# A nanobody against a bacterial DnaA N-terminal domain

A leucine near the start of a short helix marks this site, ringed in the starting model by nanobody side chains. The target is a bacterial DnaA N-terminal domain-containing protein, possibly represented here by a single domain, and the binder is a nanobody (VHH). All structures and all changes in binding are computed predictions, not measurements.

Target sequence: MSSESSKGNNPVLWEKLLNELEDKLQLGLLDRLRRVAAYHFEGDILILEPGTDQDREYFKGKAINQTLRLFAEKVAKVEKVRID

Starting nanobody: QVQLVESGGGLVQAGGSLRLSCAASGLTFSDNPSGWFRQAPGKEREFVAAILWGGSTRYADSVKGRFTISRDNSKNTQYLQMNSLKPEDTAVYYCAAEVISPDPDIPPRAYWGQGTQVTVSS

Predicted starting complex, target first:
Amino acid sequence: MSSESSKGNNPVLWEKLLNELEDKLQLGLLDRLRRVAAYHFEGDILILEPGTDQDREYFKGKAINQTLRLFAEKVAKVEKVRID
Amino acid sequence: QVQLVESGGGLVQAGGSLRLSCAASGLTFSDNPSGWFRQAPGKEREFVAAILWGGSTRYADSVKGRFTISRDNSKNTQYLQMNSLKPEDTAVYYCAAEVISPDPDIPPRAYWGQGTQVTVSS
Repeated sequence: MSSESSKGNNPVLWEKLLNELEDKLQLGLLDRLRRVAAYHFEGDILILEPGTDQDREYFKGKAINQTLRLFAEKVAKVEKVRID
Repeated sequence: QVQLVESGGGLVQAGGSLRLSCAASGLTFSDNPSGWFRQAPGKEREFVAAILWGGSTRYADSVKGRFTISRDNSKNTQYLQMNSLKPEDTAVYYCAAEVISPDPDIPPRAYWGQGTQVTVSS
């Protein structure tokens, strides 16, 4: 089990999300998600603690946040992504 | 204008090796994540390998230990070294890159090469 799987509460679903990004050439987003400090699936929300302040600003950008939400909705059936 | 041009494909016997190259213009591999995908007839295109920012690499499970992605920034070229080739590796191989804006309000753009055929005979 990789160190990414110990950062949050559902390693199977997390890896499914990362693999979908990989398959769709979303490599920049993949790289930043792999280095989050923590993730947590809670009800219909995915909660992310970014690894750096630069990553936090990246995830909050309009285009990037929309892409992240679309992939998370597709793969994990969440309705929101919250960036802590 | 971005252009990615693959070369190095061909016919090779099972167990053989090939090295694919992808030369880029209009983007730099040192600044942008990039990789290789492949598509066999009648199948969906699938991920093969990538180089991410900072130089870390990822591989599809089916190629781990046999394929190595690398790049030469001075030539603005990425490579896929393919060893121990199997007939299942037969596909068109595509170079791909993701150009990422420093402005996170601007979506990344994907660029693809035209592909190079790899055929592995038994």

Nanobody numbering is sequential along the chain. The leucine, target L27, follows a loop containing L25 and Q26 and leads into a helical stretch bearing D31, R32 and R34. Target E22 and D23 precede the loop, and a separate patch runs from Y58 to I64. Each variant carries mutations in the nanobody and is compared with the reference, the best design up to that point.

## Contacts across the three CDRs

P33V, in CDR1, is predicted to weaken binding greatly. The proline rests against target L27, whereas the valine variant cannot be placed reliably on the target, so its contacts are unknown. Valine is similarly small and nonpolar, which suggests that the ring's shape or its restraint on the backbone matters.

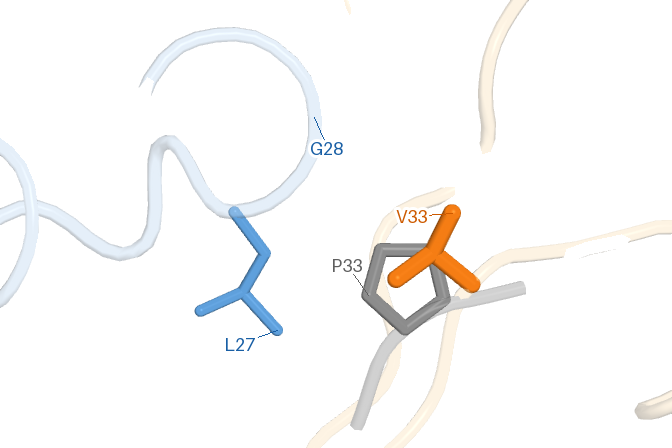
P33V near target L27 and G28, with the old side chain in gray, the new one in orange and target residues in blue. Throughout, dashed lines are the polar contacts of just the one model drawn; the text counts only contacts that most of the models share.

R58W+E98F gives a much poorer predicted binder, with no dependable binding mode. In the reference, R58 of CDR2 forms a salt bridge with target E22 and lies against L30 and R34. E98 of CDR3 contacts target Q26 and hydrogen bonds to the backbone of L27 and G28. Aromatic rings can reproduce neither the salt bridge nor these hydrogen bonds, although the two mutations cannot be judged separately.

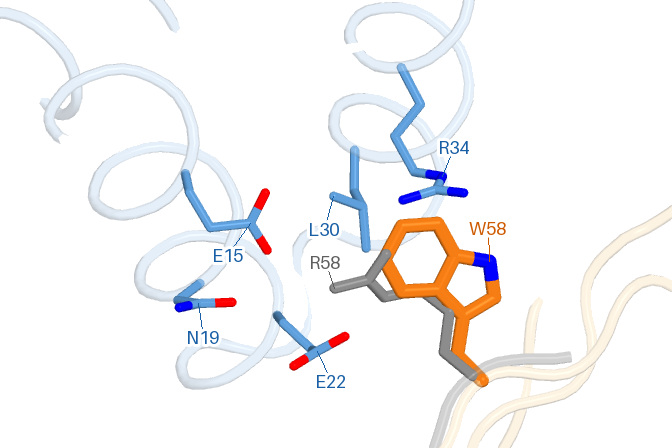
R58W laid onto the earlier design's pose, with target E15, N19, E22, L30 and R34.

With D105W, the modelled interface deteriorates sharply. The CDR3 aspartate lies against target K62 and accepts a hydrogen bond from its backbone. The variant's position is uncertain, but a bulky indole lacking that acceptor is plausibly a poor fit for this polar spot.

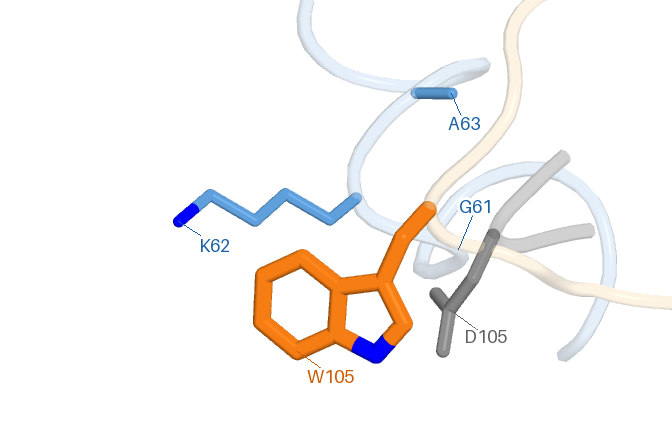
D105W beside target G61, K62 and A63.

Predicted affinity is far lower for P33I. Isoleucine offers target L27 more hydrocarbon than proline does, yet no reliable complex emerges. As with valine, hydrophobicity apparently cannot substitute for the ring.

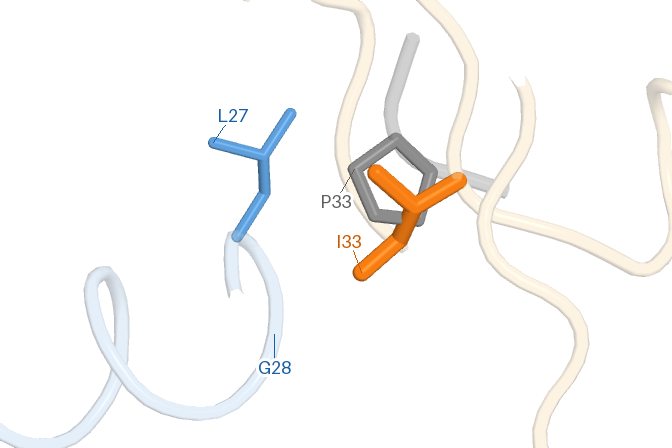
P33I next to target L27 and G28.

P104E makes a markedly poorer predicted binder whose orientation is unresolved. This CDR3 proline sits against target Y58 and G61 while its main chain hydrogen bonds to that of A63. Glutamate may loosen the loop that presents this bond, and it brings charge to a largely nonpolar contact.

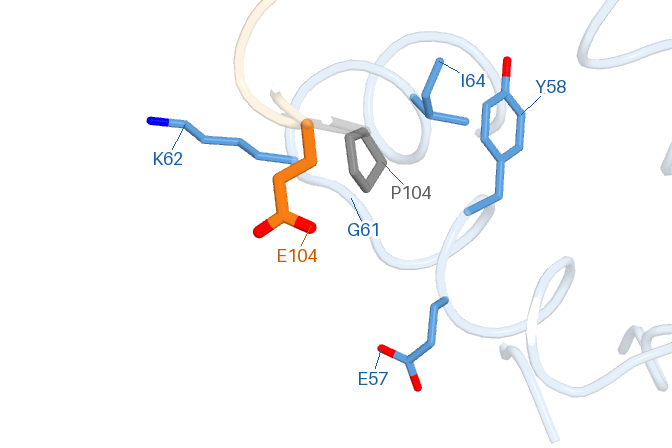
P104E with target E57, Y58, G61, K62 and I64.

R58K is predicted to weaken binding severely, leaving no trustworthy arrangement of the chains. Lysine keeps the charge that pairs with target E22. The loss therefore points to arginine's longer reach and flat guanidinium group, which can hydrogen bond to a carboxylate while the side chain lies along target L30 and R34.

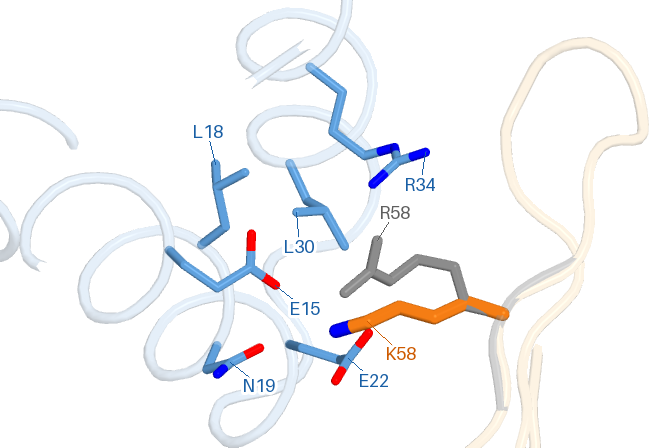
R58K superimposed on the earlier design's pose, with target E15, L18, N19, E22, L30 and R34.

The modelled interface also deteriorates greatly with L52I. The CDR2 leucine fits against target L27 and D31, and its isomer yields no credible docked structure. Moving the branch closer to the backbone may spoil a close fit, even at equal volume.

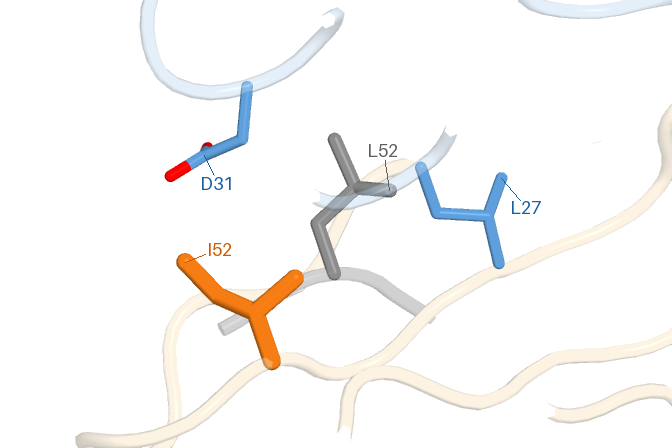
L52I alongside target L27 and D31.

For P33W, predicted affinity is much lower and the complex is again ill defined. Tryptophan probably crowds the space beside target L27, besides giving up the proline ring as valine and isoleucine do. The starting design remains the reference.

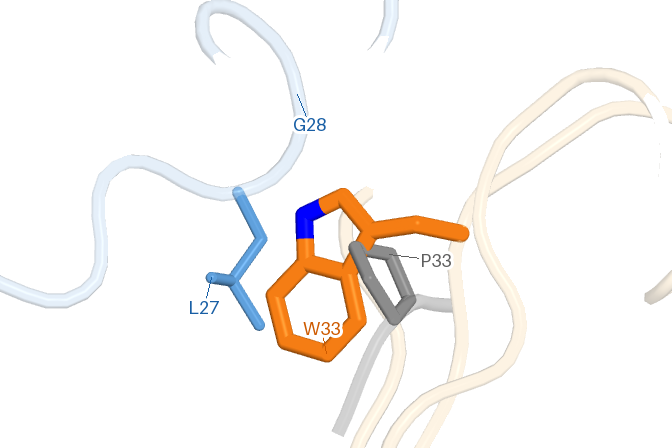
P33W shown with target L27 and G28.

## The CDR3 loop

I100L+I106V is a better predicted binder and becomes the reference. I100 contacts target Y58, whereas L100 settles against G28, where the absence of a side chain permits a close approach. Position 106 only grazes target A63 before and after, and nanobody P108 loses its packing against target I64. The shift at position 100 is a plausible source of the gain, but neither mutation is tested alone.

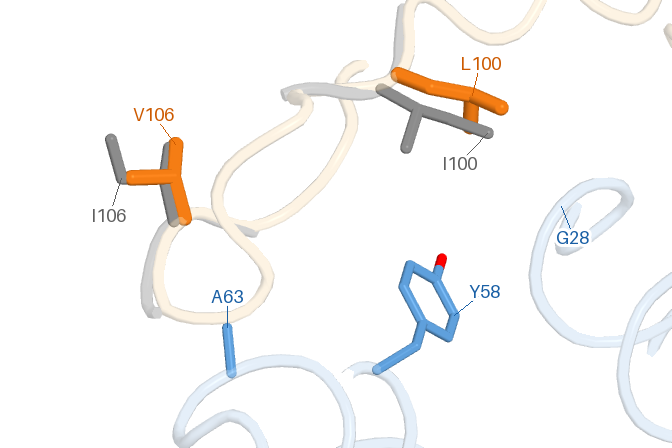
I100L+I106V with target G28, Y58 and A63.

L100R+P108T lowers predicted affinity drastically, and the variant has no settled placement. It replaces the leucine on target G28 and a proline that only brushes I64. Arginine could be repelled by nearby target R32, and threonine could make the loop more flexible. Either or both may be responsible.

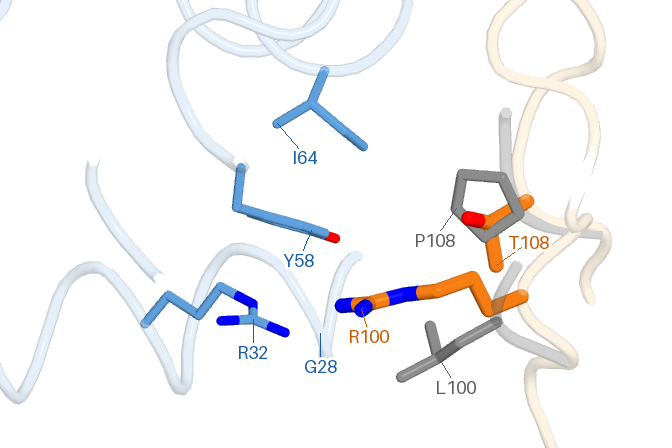
L100R+P108T laid onto the earlier design's pose, with target G28, R32, Y58 and I64.

## Small side chains around target L25 and L27

S34F, in CDR1, yields a poorer predicted binder. Serine and phenylalanine both make only glancing contact with target L27, so the larger side chain adds no useful packing. The contacts do not explain the decline.

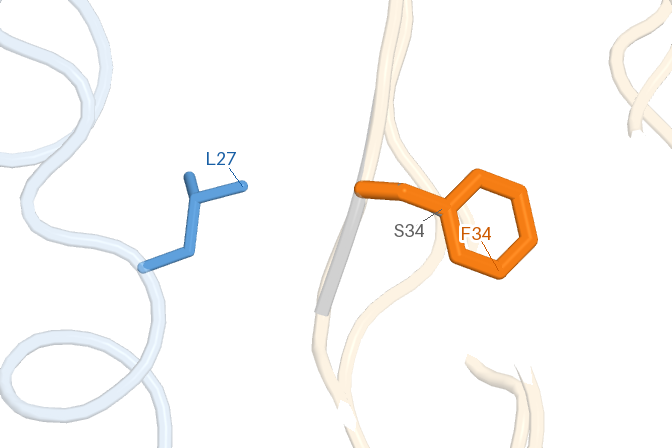
S34F near target L27.

A97E is predicted to weaken binding substantially, and the model cannot place the variant with certainty. The alanine, at the base of CDR3, scarcely reaches target L25. With so little direct contact to lose, the cause may lie within the nanobody, where a long charged side chain could disturb the loop's footing.

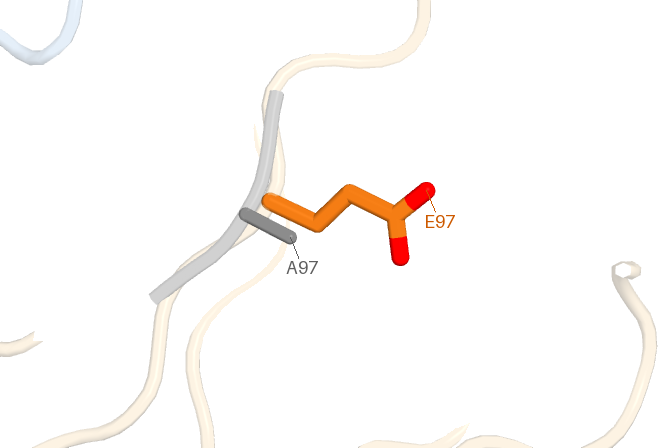
A97E, with no target residue close enough to be drawn.

With A50G, the modelled interface deteriorates. The methyl group of this CDR2 alanine touches target L27, while glycine keeps no lasting contact with the target. Its removal probably leaves a gap in the lining around the leucine.

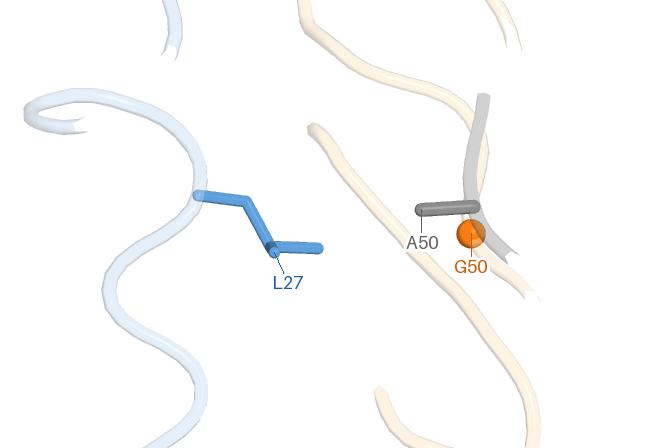
A50G beside target L27.

## The charged anchors and loop prolines

R58K, now made on the I100L+I106V reference, is again a far poorer predicted binder with an uncertain binding mode. Here the arginine forms salt bridges with target E15 as well as E22, and still lies along L30 and the like-charged R34. The repeated result supports the inference that positive charge alone is insufficient.

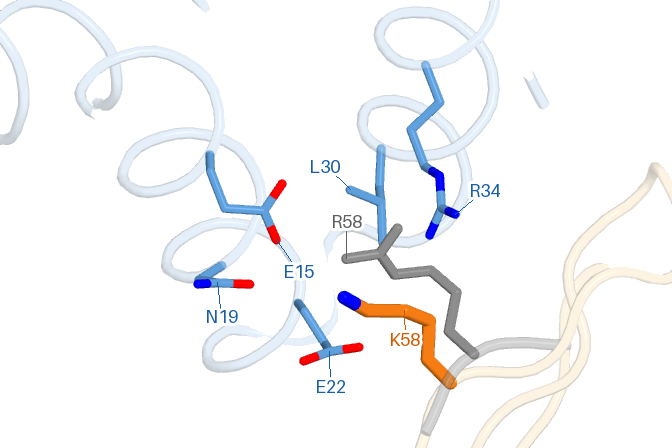
R58K with target E15, N19, E22, L30 and R34.

Predicted affinity drops steeply with E98V, for which no reliable complex is obtained. The glutamate lies against target L25 and Q26 and hydrogen bonds to the backbone of L27 and G28. Backbone amides at the start of a helix lack partners within it, and a carboxylate caps them well. Valine cannot do this, nor can the phenylalanine in the earlier paired variant.

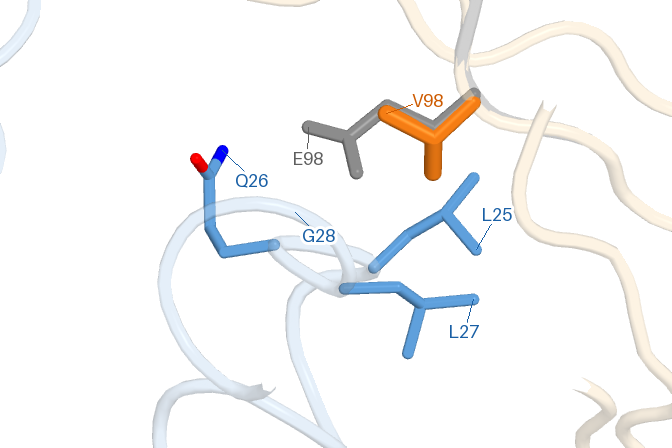
E98V overlaid on the earlier design's pose, with target L25, Q26, L27 and G28.

P33A+P104Q causes the modelled interface to deteriorate badly, leaving its geometry in doubt. P33 contacts target L27, while P104 meets Y58 and G61 and, in this reference, makes main-chain hydrogen bonds with A63 and I64. Blame cannot be divided, but the result agrees with the single mutations suggesting that each proline maintains a useful loop shape.

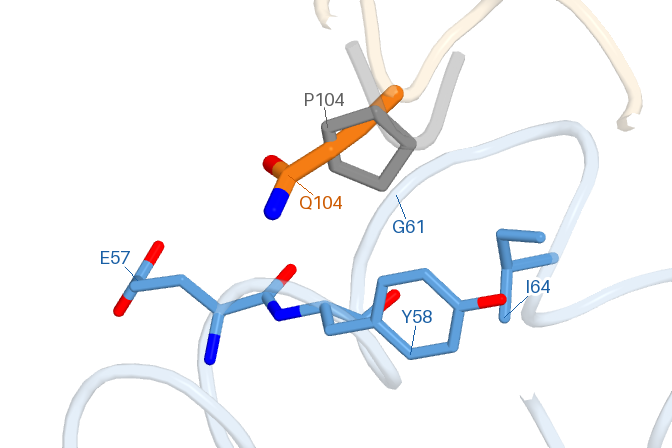
P104Q with target E57, Y58, G61 and I64.

## CDR2 and the helix bearing target D31

G54S is predicted to strengthen binding and is carried into the reference. Glycine has no persistent target contact, whereas serine hydrogen bonds to target D31 through both its backbone and its hydroxyl. The backbone of nanobody W53 also gains a hydrogen bond to D31. The CDR2 turn thus appears to gather donors around the carboxylate with little added bulk.

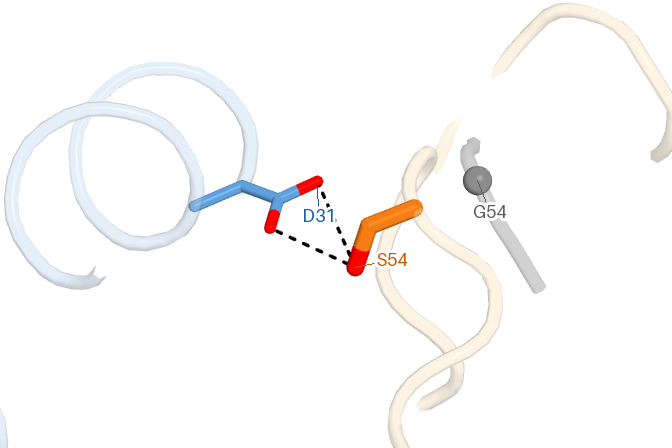
G54S next to target D31.

L52S produces a much poorer predicted binder that cannot be positioned dependably. In this reference, the leucine spans target L27, D31 and R34. Serine is too short and polar to cover that surface. Taken with L52I, the result suggests that both the size and the shape of leucine matter.

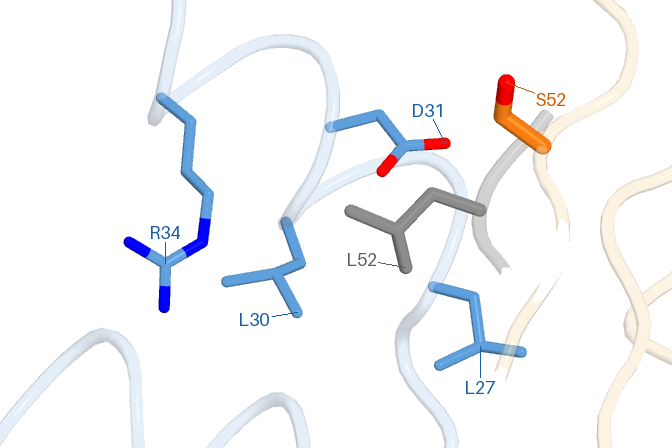
L52S with target L27, L30, D31 and R34.

With W53D, the modelled interface improves, and the variant becomes the reference. The tryptophan, which lies against target G28 and R32 in the starting design, has only its backbone hydrogen bond to D31 as a steady contact by this stage. Aspartate gives up that bond and forms a salt bridge with target R32, which apparently outweighs its proximity to the like-charged D31. Elsewhere, nanobody R58 gains packing on target R34 and loses it on L30, L52 loses contact with R34, and P108 regains I64, so the benefit may not be entirely local.

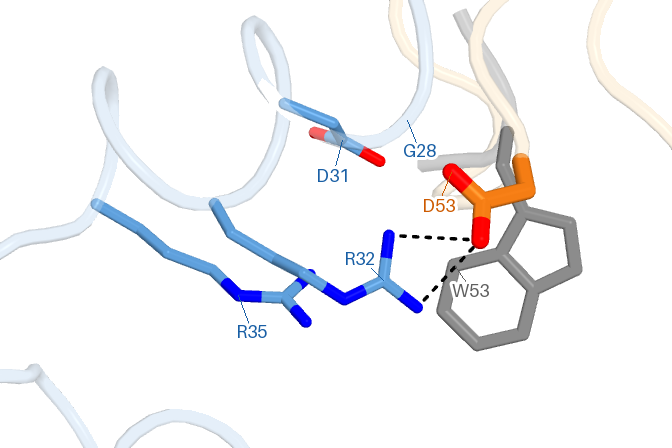
W53D among target G28, D31, R32 and R35.

## The complete interface

The best design carries W53D+G54S+I100L+I106V. It is a far better predicted binder than the starting nanobody, and its interface is modelled with confidence.

Final nanobody: QVQLVESGGGLVQAGGSLRLSCAASGLTFSDNPSGWFRQAPGKEREFVAAILDSGSTRYADSVKGRFTISRDNSKNTQYLQMNSLKPEDTAVYYCAAEVLSPDPDVPPRAYWGQGTQVTVSS

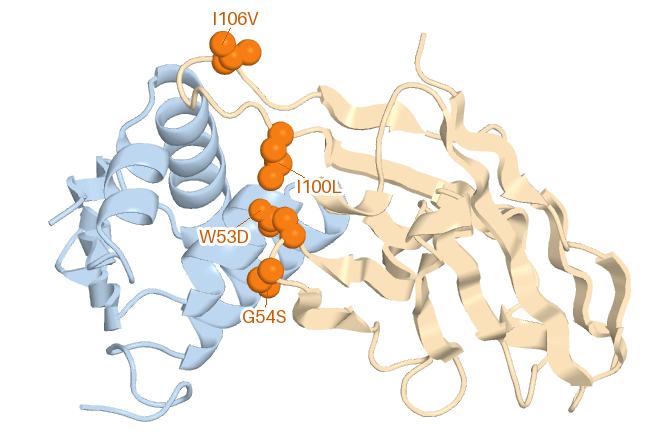
The whole final complex, with the target in pale blue, the nanobody in pale orange and side chains that differ from the start as orange spheres.

The predictions favor a closely fitted nonpolar cradle for target L27, built from proline at nanobody position 33, alanine at 50 and leucine at 52. Nanobody F37, A96 and W112 cover target L25, and F47 meets E22, although these positions are untested. Leucine at 100, against target G28, is favored together with valine at 106.

Around this core, the predictions favor precisely placed polar groups: arginine at 58 for target E22, glutamate at 98 for the backbone of L27 and G28, serine at 54 for D31, and aspartate at 53 for R32. At the separate patch, they favor proline at 104 against target Y58 and G61, with main-chain bonding to A63 and I64, and aspartate at 105 for the backbone of K62.

The predictions disfavor replacing the prolines at 33 and 104, trimming the cradle, adding bulk at 34 or a long charged side chain at 97, and exchanging the polar anchors for hydrophobic residues. Even lysine at 58 and isoleucine at 52 are predicted to weaken binding greatly, so this target appears to need matching geometry as well as matching chemistry.